A binder for this ATP-cone domain-containing protein from Clostridiaceae faces a mostly helical surface where hydrophobic side chains lie among charged ones. It must cover the oily patches without stranding polar groups away from both water and a partner.

Target sequence: MKIIKKDGRIQDLEVEKIKNSIWGASKDSNTIINESDLKILTNRVIKIVTEIRGRDGITSSYEVQAIIIESLYKDGFKRIANAYLRY

Starting antibody Fv: VH: EVQLLESGGGLVQPGGSLRLSCAASGFHDHIFFMAWVRQAPGKGLEWVSRILPLLLTTHYADSVKGRFTISRDNSKNTLYLQMNSLRAEDTAVYYCAGILLKFFPESGKIRFTGADHWGQGTLVTVSS VL: DIQMTQSPSSLSASVGDRVTITCRASQSDRWFYAWYQQKPGKAPKLLIYKASNLHTGVPSRFSGSGSGTEFSLTISGLQPDDFATYYCQQLDPDGWTFGQGTKVEIK

Backbone model:
Amino acid sequence: MKIIKKDGRIQDLEVEKIKNSIWGASKDSNTIINESDLKILTNRVIKIVTEIRGRDGITSSYEVQAIIIESLYKDGFKRIANAYLRY
Amino acid sequence: EVQLLESGGGLVQPGGSLRLSCAASGFHDHIFFMAWVRQAPGKGLEWVSRILPLLLTTHYADSVKGRFTISRDNSKNTLYLQMNSLRAEDTAVYYCAGILLKFFPESGKIRFTGADHWGQGTLVTVSS
Amino acid sequence: DIQMTQSPSSLSASVGDRVTITCRASQSDRWFYAWYQQKPGKAPKLLIYKASNLHTGVPSRFSGSGSGTEFSLTISGLQPDDFATYYCQQLDPDGWTFGQGTKVEIK
């Protein structure tokens, strides 16, 4: 799976960057997220991207972030999702 | 520049059906969080329904739940509203509204703000 | 569900006046608040998001403030272009709630 970055570069999609993004949003919202929930959410984001684009497809930073936000809302993490809205 | 264009409005009898469309042009591959908002003549704005762009998760106002269906064709960047069992109180201008996901250089992050894109509206009149 | 009560329903003002419109939400939670301007026959236009941030291209005479359940929109030095109807909104991914509107009319 490849990802188009904000500057147009194409890179491998890294699971750890998704996890770190959600963790950062958790800290920005002062909401504690446990490691188990973080892992489940991260894996869900990867699953959804793969369903939309296929295993060898290309996604974008915009699409991945939208999937993160939508997944957080669906799973009841509104405060964490709202950290992506604030700026 | 992104433009949203509604179509499909018209005169319909109570109990009838209509399908509204909203086409996005200019930025066909952008991510929009999209909704239908209506305005009855001389009245305020009323949110009707929204759909999330990727998971296609839907939500409806109580006044339309079970009668209206929102959907989206991502390949055409087009939003739909199927309206069934129409009532006189559904008479309104129907707006397509979108929240564009934007890059903010000062934070280095991708975020959205509010409903920053609106179509011109399409009139639905429900009367016998 | 969330209700938004907006006041006044209308006001008359002159060019150059300072006007303030208030909005009260039935719930104080972490939702974002926005303000919209609408002119007759036109779609709404976003003015203020997250209670106090100006949307791109909005003149600095518009300002928003408030927290919790009470929010306000202030126009400092009203211009002819500002005679319109204004709506507050609570933005929620599960639903959008609008106030009933405030019509600002020329005196």
């Amino acid at each position: 799976m490849k990802i188009i970055k904000k500057d147009g570069r194409i890179q491998d999609l890294e699971v750890e960057k998704i996890k770190n993004s959600i963790w950062g949003a958790s800290k920005d919202s002062n909401t504690i997220i446990n490691e188990s929930d973080l892992k489940i959410l991260t894996n869900r984001v990867i699953k959804i991207v793969t369903e939309i684009r296929g295993r060898d497809g290309i996604t974008s930073s915009y699409e991945v972030q939208a999937i993160i936000i939508e997944s957080l809302y669906k799973d009841g993490f509104k405060r964490i999702a709202n950290a992506y809205l604030r700026y | 520049e992104v433009q949203l264009l509604e179509s499909g409005g018209g005169l319909v009898q109570p109990g009838g059906s209509l399908r509204l469309s909203c086409a996005a042009s200019g930025f066909h591959d952008h991510i929009f969080f999209m909704a239908w908002v209506r305005q009855a003549p001389g009245k305020g704005l009323e949110w009707v329904s929204r759909i999330l762009p990727l998971l296609l998760t839907t939500h409806y106002a109580d006044s339309v739940k079970g009668r209206f269906t929102i959907s989206r064709d991502n390949s055409k960047n087009t939003l739909y509203l199927q309206m069934n069992s129409l009532r006189a109180e559904d008479t309104a201008v129907y707006y397509c509204a979108g929240i564009l996901l934007k890059f903010f250089p000062e934070s280095g992050k991708i975020r959205f703000t509010g409903a920053d894109h609106w179509g011109q509206g399409t009139l639905v009149t429900v009367s016998s | 569900d969330i209700q938004m009560t907006q006041s006044p329903s209308s006001l008359s003002a002159s060019v150059g006046d300072r006007v303030t419109i208030t909005c009260r939400a039935s719930q104080s939670d972490r939702w974002f608040y926005a303000w919209y301007q609408q002119k007759p026959g036109k779609a709404p236009k976003l003015l203020i998001y997250k209670a106090s941030n100006l949307h791109t291209g909005v003149p600095s005479r518009f300002s928003g403030s408030g927290s919790g359940t009470e929010f306000s929109l202030t126009i400092s030095g009203l211009q002819p272009d500002d005679f319109a109807t204004y709506y507050c909104q609570q933005l929620d991914p599960d639903g959008w709630t609008f106030g009933q509107g405030t019509k600002v009319e020329i005196k």

Binder residues are marked HC (heavy chain) or LC (light chain), and unmarked residues are the target's; numbering is sequential along each chain. All structures and binding outcomes are computed, with no experimental support. Each variant is compared with the template, the best design so far.

## Variant 1

Is HC S107T predicted to hurt binding?

Result: No, it is essentially unchanged. Serine in this CDR-H3 position only grazes Y87, and threonine makes no steady contact, so little seems at stake. The template stays.

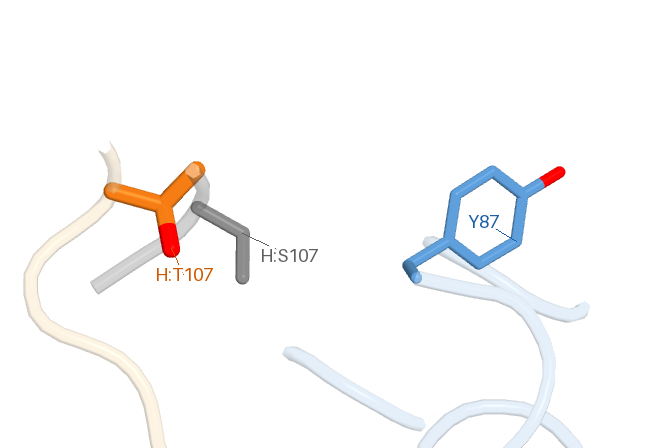
HC S107T near Y87, with the old side chain gray, the new one orange and target residues blue. These views use one predicted model apiece and draw its polar contacts as dashes; only those that persist from model to model count as bonds in the text.

## Variant 2

Do HC L101S, I110N and F112L help or hurt predicted binding?

Result: They hurt and are dropped. In the template, HC L101 rests on Y62 and A66, HC I110 on K6, S61, Y62 and Q65, and HC F112 on I69 and L85. The variant cannot be placed reliably; stripping so much hydrophobic surface from CDR-H3 is a plausible cause.

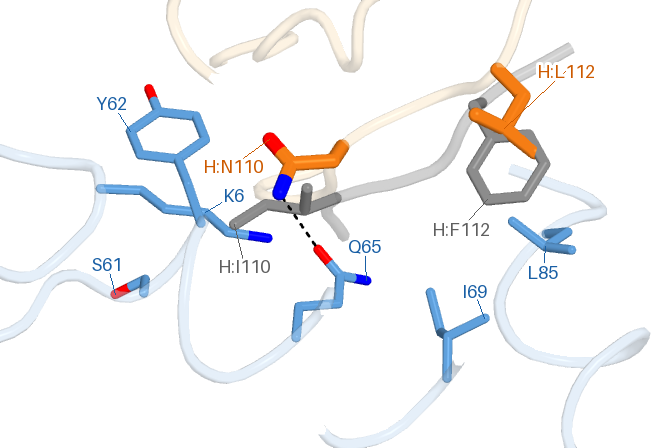
HC I110N and F112L with K6, S61, Y62, Q65, I69 and L85.

## Variant 3

Do HC L54Y, L100P and L101F weaken or strengthen the modelled association?

Result: They strengthen it and form the new template. In CDR-H2, HC Y54 keeps leucine's contacts with A66, I67 and E70 and extends to I52 and E63. HC F101 keeps A66 and trades Y62 for I69, while HC 100 has no steady contact either way. The larger rings probably cover the helices better, though neither is tested alone.

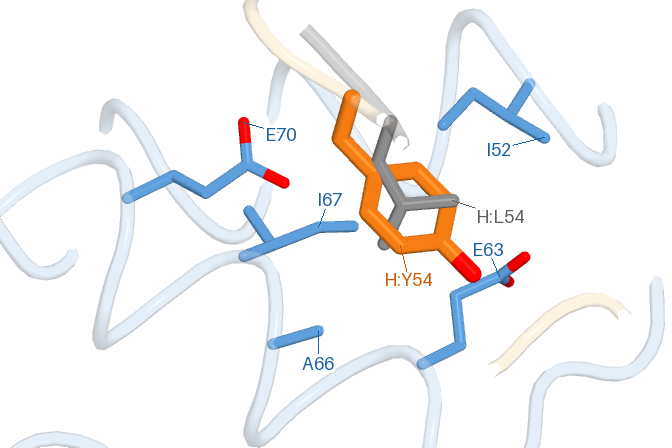
HC L54Y with I52, E63, A66, I67 and E70.

## Variant 4

How do HC Y54F, LC D29P and LC P93A alter predicted binding?

Result: They erode it and are dropped. HC F54 retains tyrosine's contacts, and LC A93 still touches Y73. LC P29 loses a backbone hydrogen bond to R86, and LC D92 loses its salt bridge to K78, so the cost may lie in the light chain.

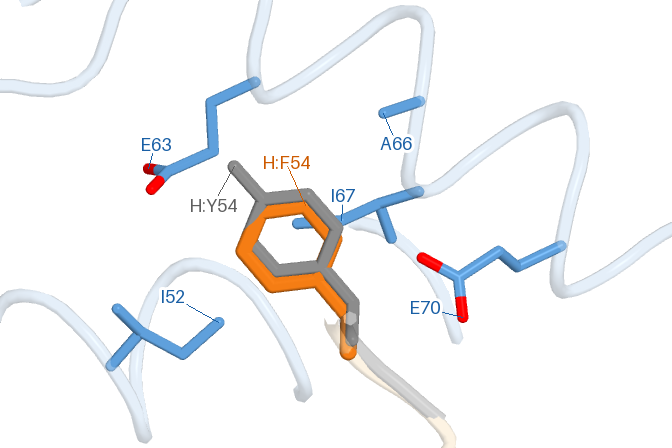
HC Y54F with I52, E63, A66, I67 and E70.

## Variant 5

Can HC F32L, L55Y and I110P be expected to benefit engagement?

Result: No, they are detrimental, and the template stays. HC F32 lies against I69 and E70, HC L55 against I48, E70 and K74, and HC I110 against K6, S61 and Y62. No dependable pose emerges afterwards. Tyrosine may crowd its site, or proline may distort CDR-H3.

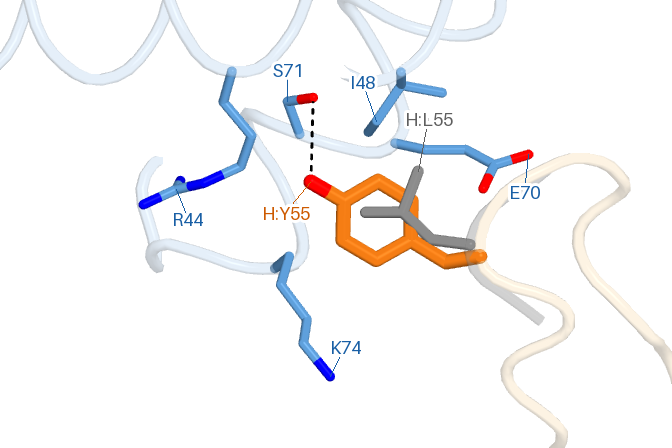
HC L55Y with R44, I48, E70, S71 and K74.

## Variant 6

Does HC F32L alone hurt predicted binding?

Result: No, it is about the same, and the template stays. This CDR-H1 residue gives up I69 and E70 but meets A66, so a smaller hydrophobe appears adequate. That points to the other changes in variant 5, or to their combination with this one.

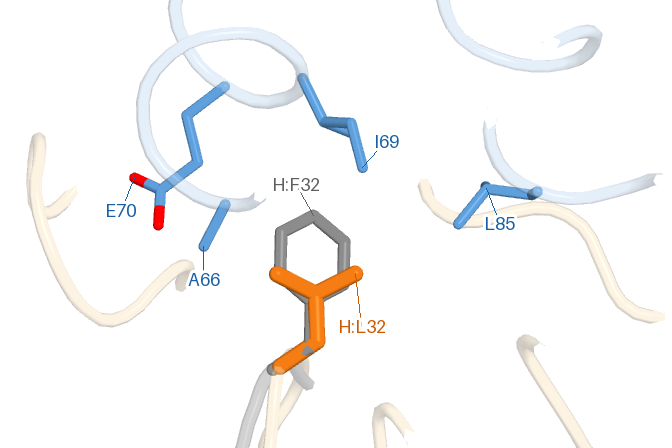
HC F32L with A66, I69, E70 and L85.

## Variant 7

Do HC F32H, HC P53S and LC F32W help or hurt in the model?

Result: They hurt and are dropped. The more polar HC H32 leaves I69 and E70, HC S53 swaps packing on E70 for a backbone hydrogen bond, and LC W32 keeps L85 but loses R86. The added bond apparently cannot repay the lost packing.

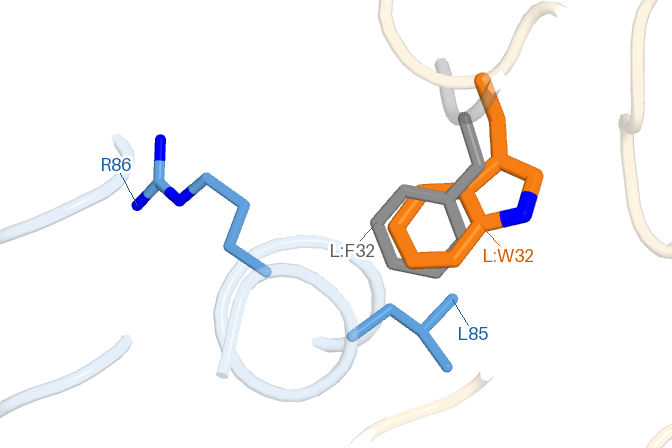
LC F32W with L85 and R86.

## Variant 8

Does HC G108S weaken or strengthen the predicted association?

Result: Neither, so the template stays. Glycine only brushes K6, whereas serine makes a backbone hydrogen bond to it. Such a bond may be worth little where water competes for it.

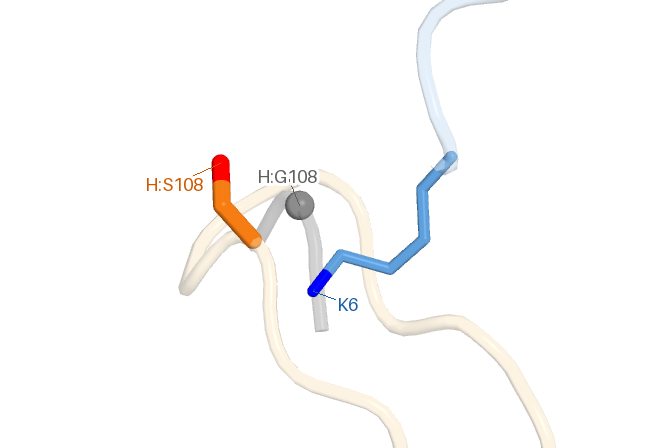
HC G108S beside K6.

## Variant 9

What do HC L55I, L56S and R111F do to computed binding?

Result: They erode it and are dropped. HC I55 keeps leucine's partners and adds S71. HC 56 skims E70 before and after, and HC 111 moves from grazing Y87 to grazing R86. These contacts do not explain the decline.

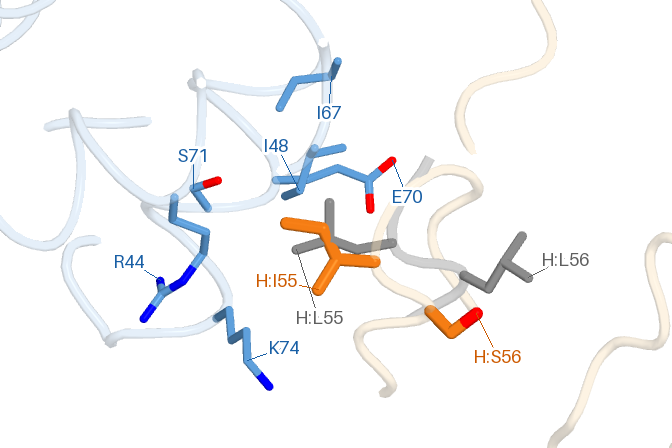
HC L55I and L56S with R44, I48, I67, E70, S71 and K74.

## Variant 10

Is HC F103R predicted to be beneficial?

Result: No, it is inconsequential, and the template stays. Phenylalanine touches K6 and Y62; arginine leaves K6 but both contacts and hydrogen-bonds to Y62. The exchange seems roughly even.

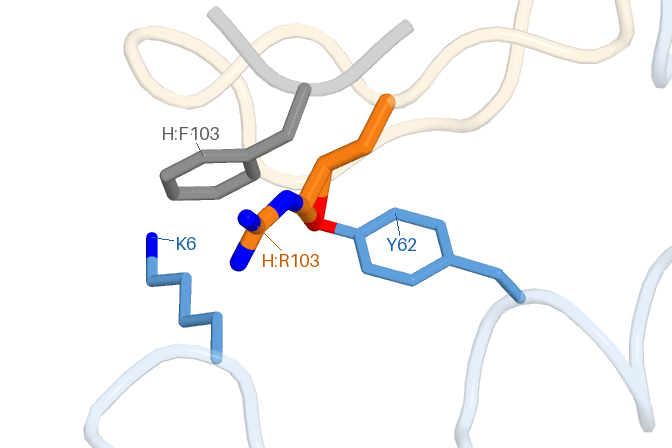
HC F103R with K6 and Y62.

## Variant 11

Does LC P93L hurt modelled binding?

Result: No, it helps greatly and becomes the template. Proline in this CDR-L3 position touches only Y73. Leucine also reaches I69, A81, N82 and L85 and makes a backbone hydrogen bond to N82, while HC R50 and HC T57 newly engage Y73. The longer side chain likely fills a largely hydrophobic hollow that proline, like the alanine of variant 4, cannot span.

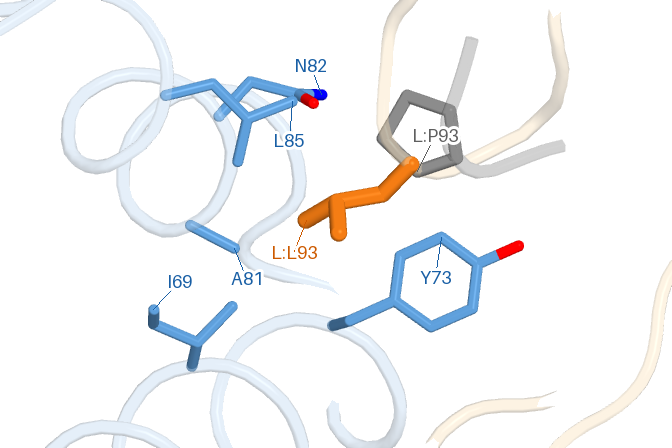
LC P93L with I69, Y73, A81, N82 and L85.

## Variant 12

Are HC L52E, HC F101L and LC K50V expected to help or hurt binding?

Result: They hurt badly and are dropped. HC E52 puts a negative charge beside E70, where leucine was neutral. HC L101 keeps A66 but loses Y62, Q65 and I69, and LC V50 gives up lysine's hydrogen bond to the Y87 backbone. Repulsion and lost contact could both contribute.

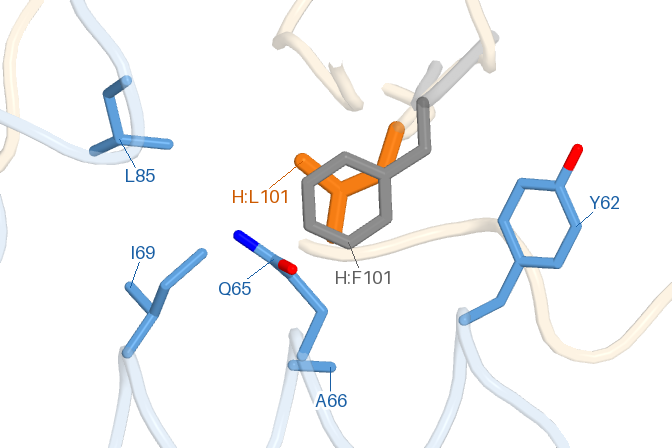
HC F101L with Y62, Q65, A66, I69 and L85.

## Variant 13

Do HC F32G, R111S and F112G weaken or strengthen the computed association?

Result: They weaken it sharply, and the template stays. Glycine at HC 32 abandons A66, I69 and E70; at HC 112 it abandons I69, Y84 and L85. HC S111 still touches Y87 but loses the hydrogen bond to its backbone. Removing both rings probably leaves gaps and loosens the loops.

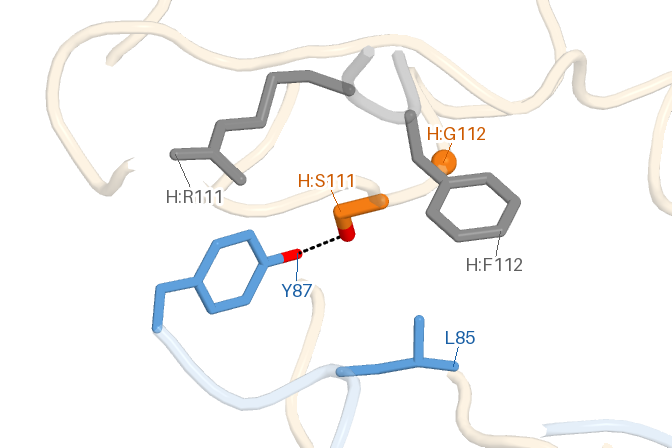
HC R111S and F112G with L85 and Y87, the old binder laid onto the new pose.

## Variant 14

How do HC Y54H, R111S and F112V affect predicted binding?

Result: They boost it and are carried forward. HC H54 loses A66 but stays against I52, E63, I67 and E70, exchanging a hydrogen bond to E63 for another to E70. HC S111 bonds to the backbone of Y84 and L85 instead of Y87, and HC V112 keeps only L85. The new polar pairings may outweigh the lost bulk. Since HC R111S recurs here, the glycines look responsible in variant 13.

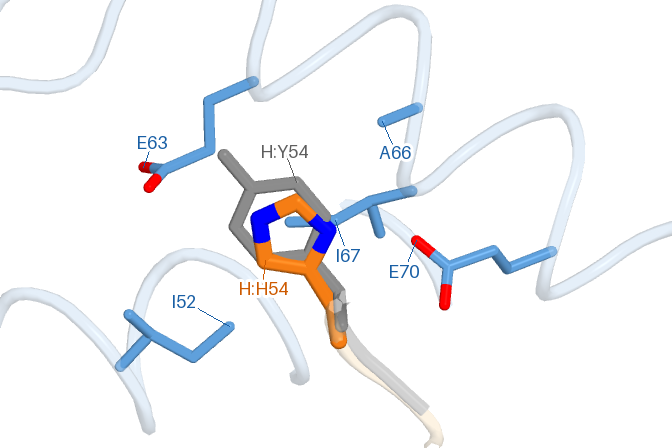
HC Y54H with I52, E63, A66, I67 and E70.

## Variant 15

Can HC L52S be regarded as beneficial in the model?

Result: No, it is detrimental and is dropped. Serine stays against E70 and adds a hydrogen bond, but the pose shifts: HC I31 gains Y62 and E63, while HC H30 leaves Y62 and HC F32 leaves A66 and I69. Leucine's bulk may help seat the neighbouring loop.

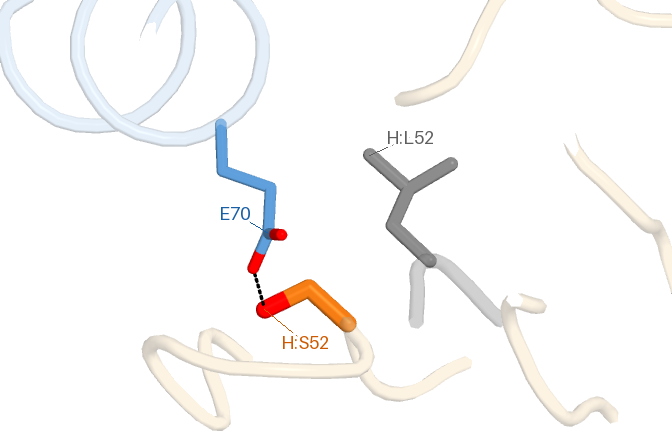
HC L52S beside E70.

## Variant 16

Do HC L55T, HC F103L and LC D94E hurt predicted binding?

Result: Yes, and the template stays. HC T55 gains a hydrogen bond to E70 but loses I48, and HC L103 moves from K6 to Y62. LC E94 keeps the K78 salt bridge but no longer hydrogen-bonds to Y73. HC F32 again leaves A66 and I69. Lost hydrophobic cover may matter, though no change is isolated.

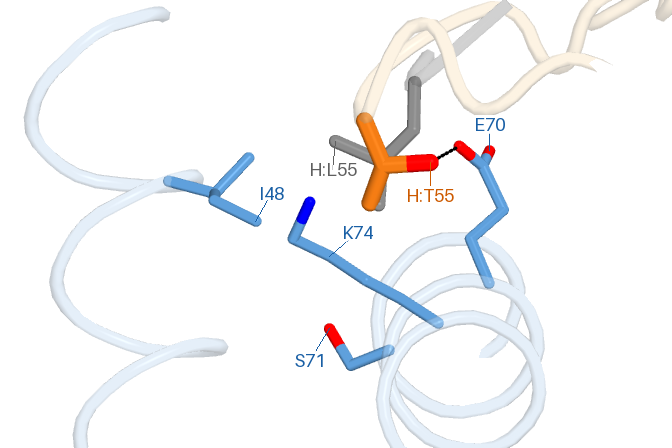
HC L55T with I48, E70, S71 and K74.

## What the target wants

The best design is variant 14, predicted to bind far better than the start. It carries HC L54H, L100P, L101F, R111S and F112V, plus LC P93L.

Final sequence: VH: EVQLLESGGGLVQPGGSLRLSCAASGFHDHIFFMAWVRQAPGKGLEWVSRILPHLLTTHYADSVKGRFTISRDNSKNTLYLQMNSLRAEDTAVYYCAGIPFKFFPESGKISVTGADHWGQGTLVTVSS VL: DIQMTQSPSSLSASVGDRVTITCRASQSDRWFYAWYQQKPGKAPKLLIYKASNLHTGVPSRFSGSGSGTEFSLTISGLQPDDFATYYCQQLDLDGWTFGQGTKVEIK

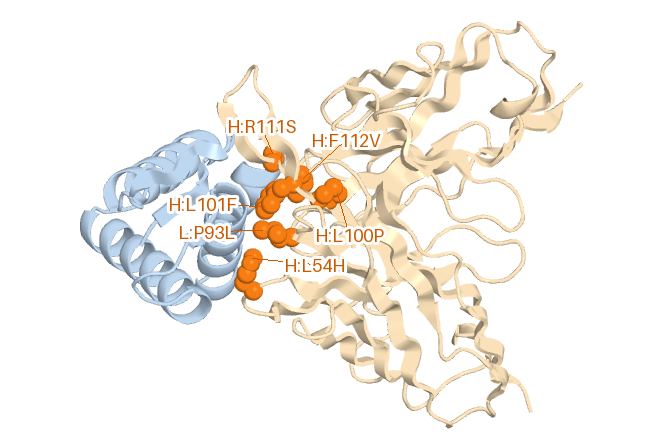
The final complex, with the target pale blue, the binder pale orange and side chains that differ from the start as orange spheres.

Most clearly, the predictions favor leucine at LC 93, among I69, Y73, A81 and L85. They also favor leucine at HC 52 against E70. Less directly, they support hydrophobic side chains at HC 32, 55, 110 and 112, phenylalanine at HC 101, and a hydrogen-bonding ring at HC 54. Polar links from HC S111, LC K50 and LC D94 complete the modelled interface, while HC 103, 107 and 108 tolerate the changes tried.

The predictions argue against negative charge beside E70, glycine in place of contacting rings, and giving up leucine's bulk at HC 52 or 55 for a hydrogen bond.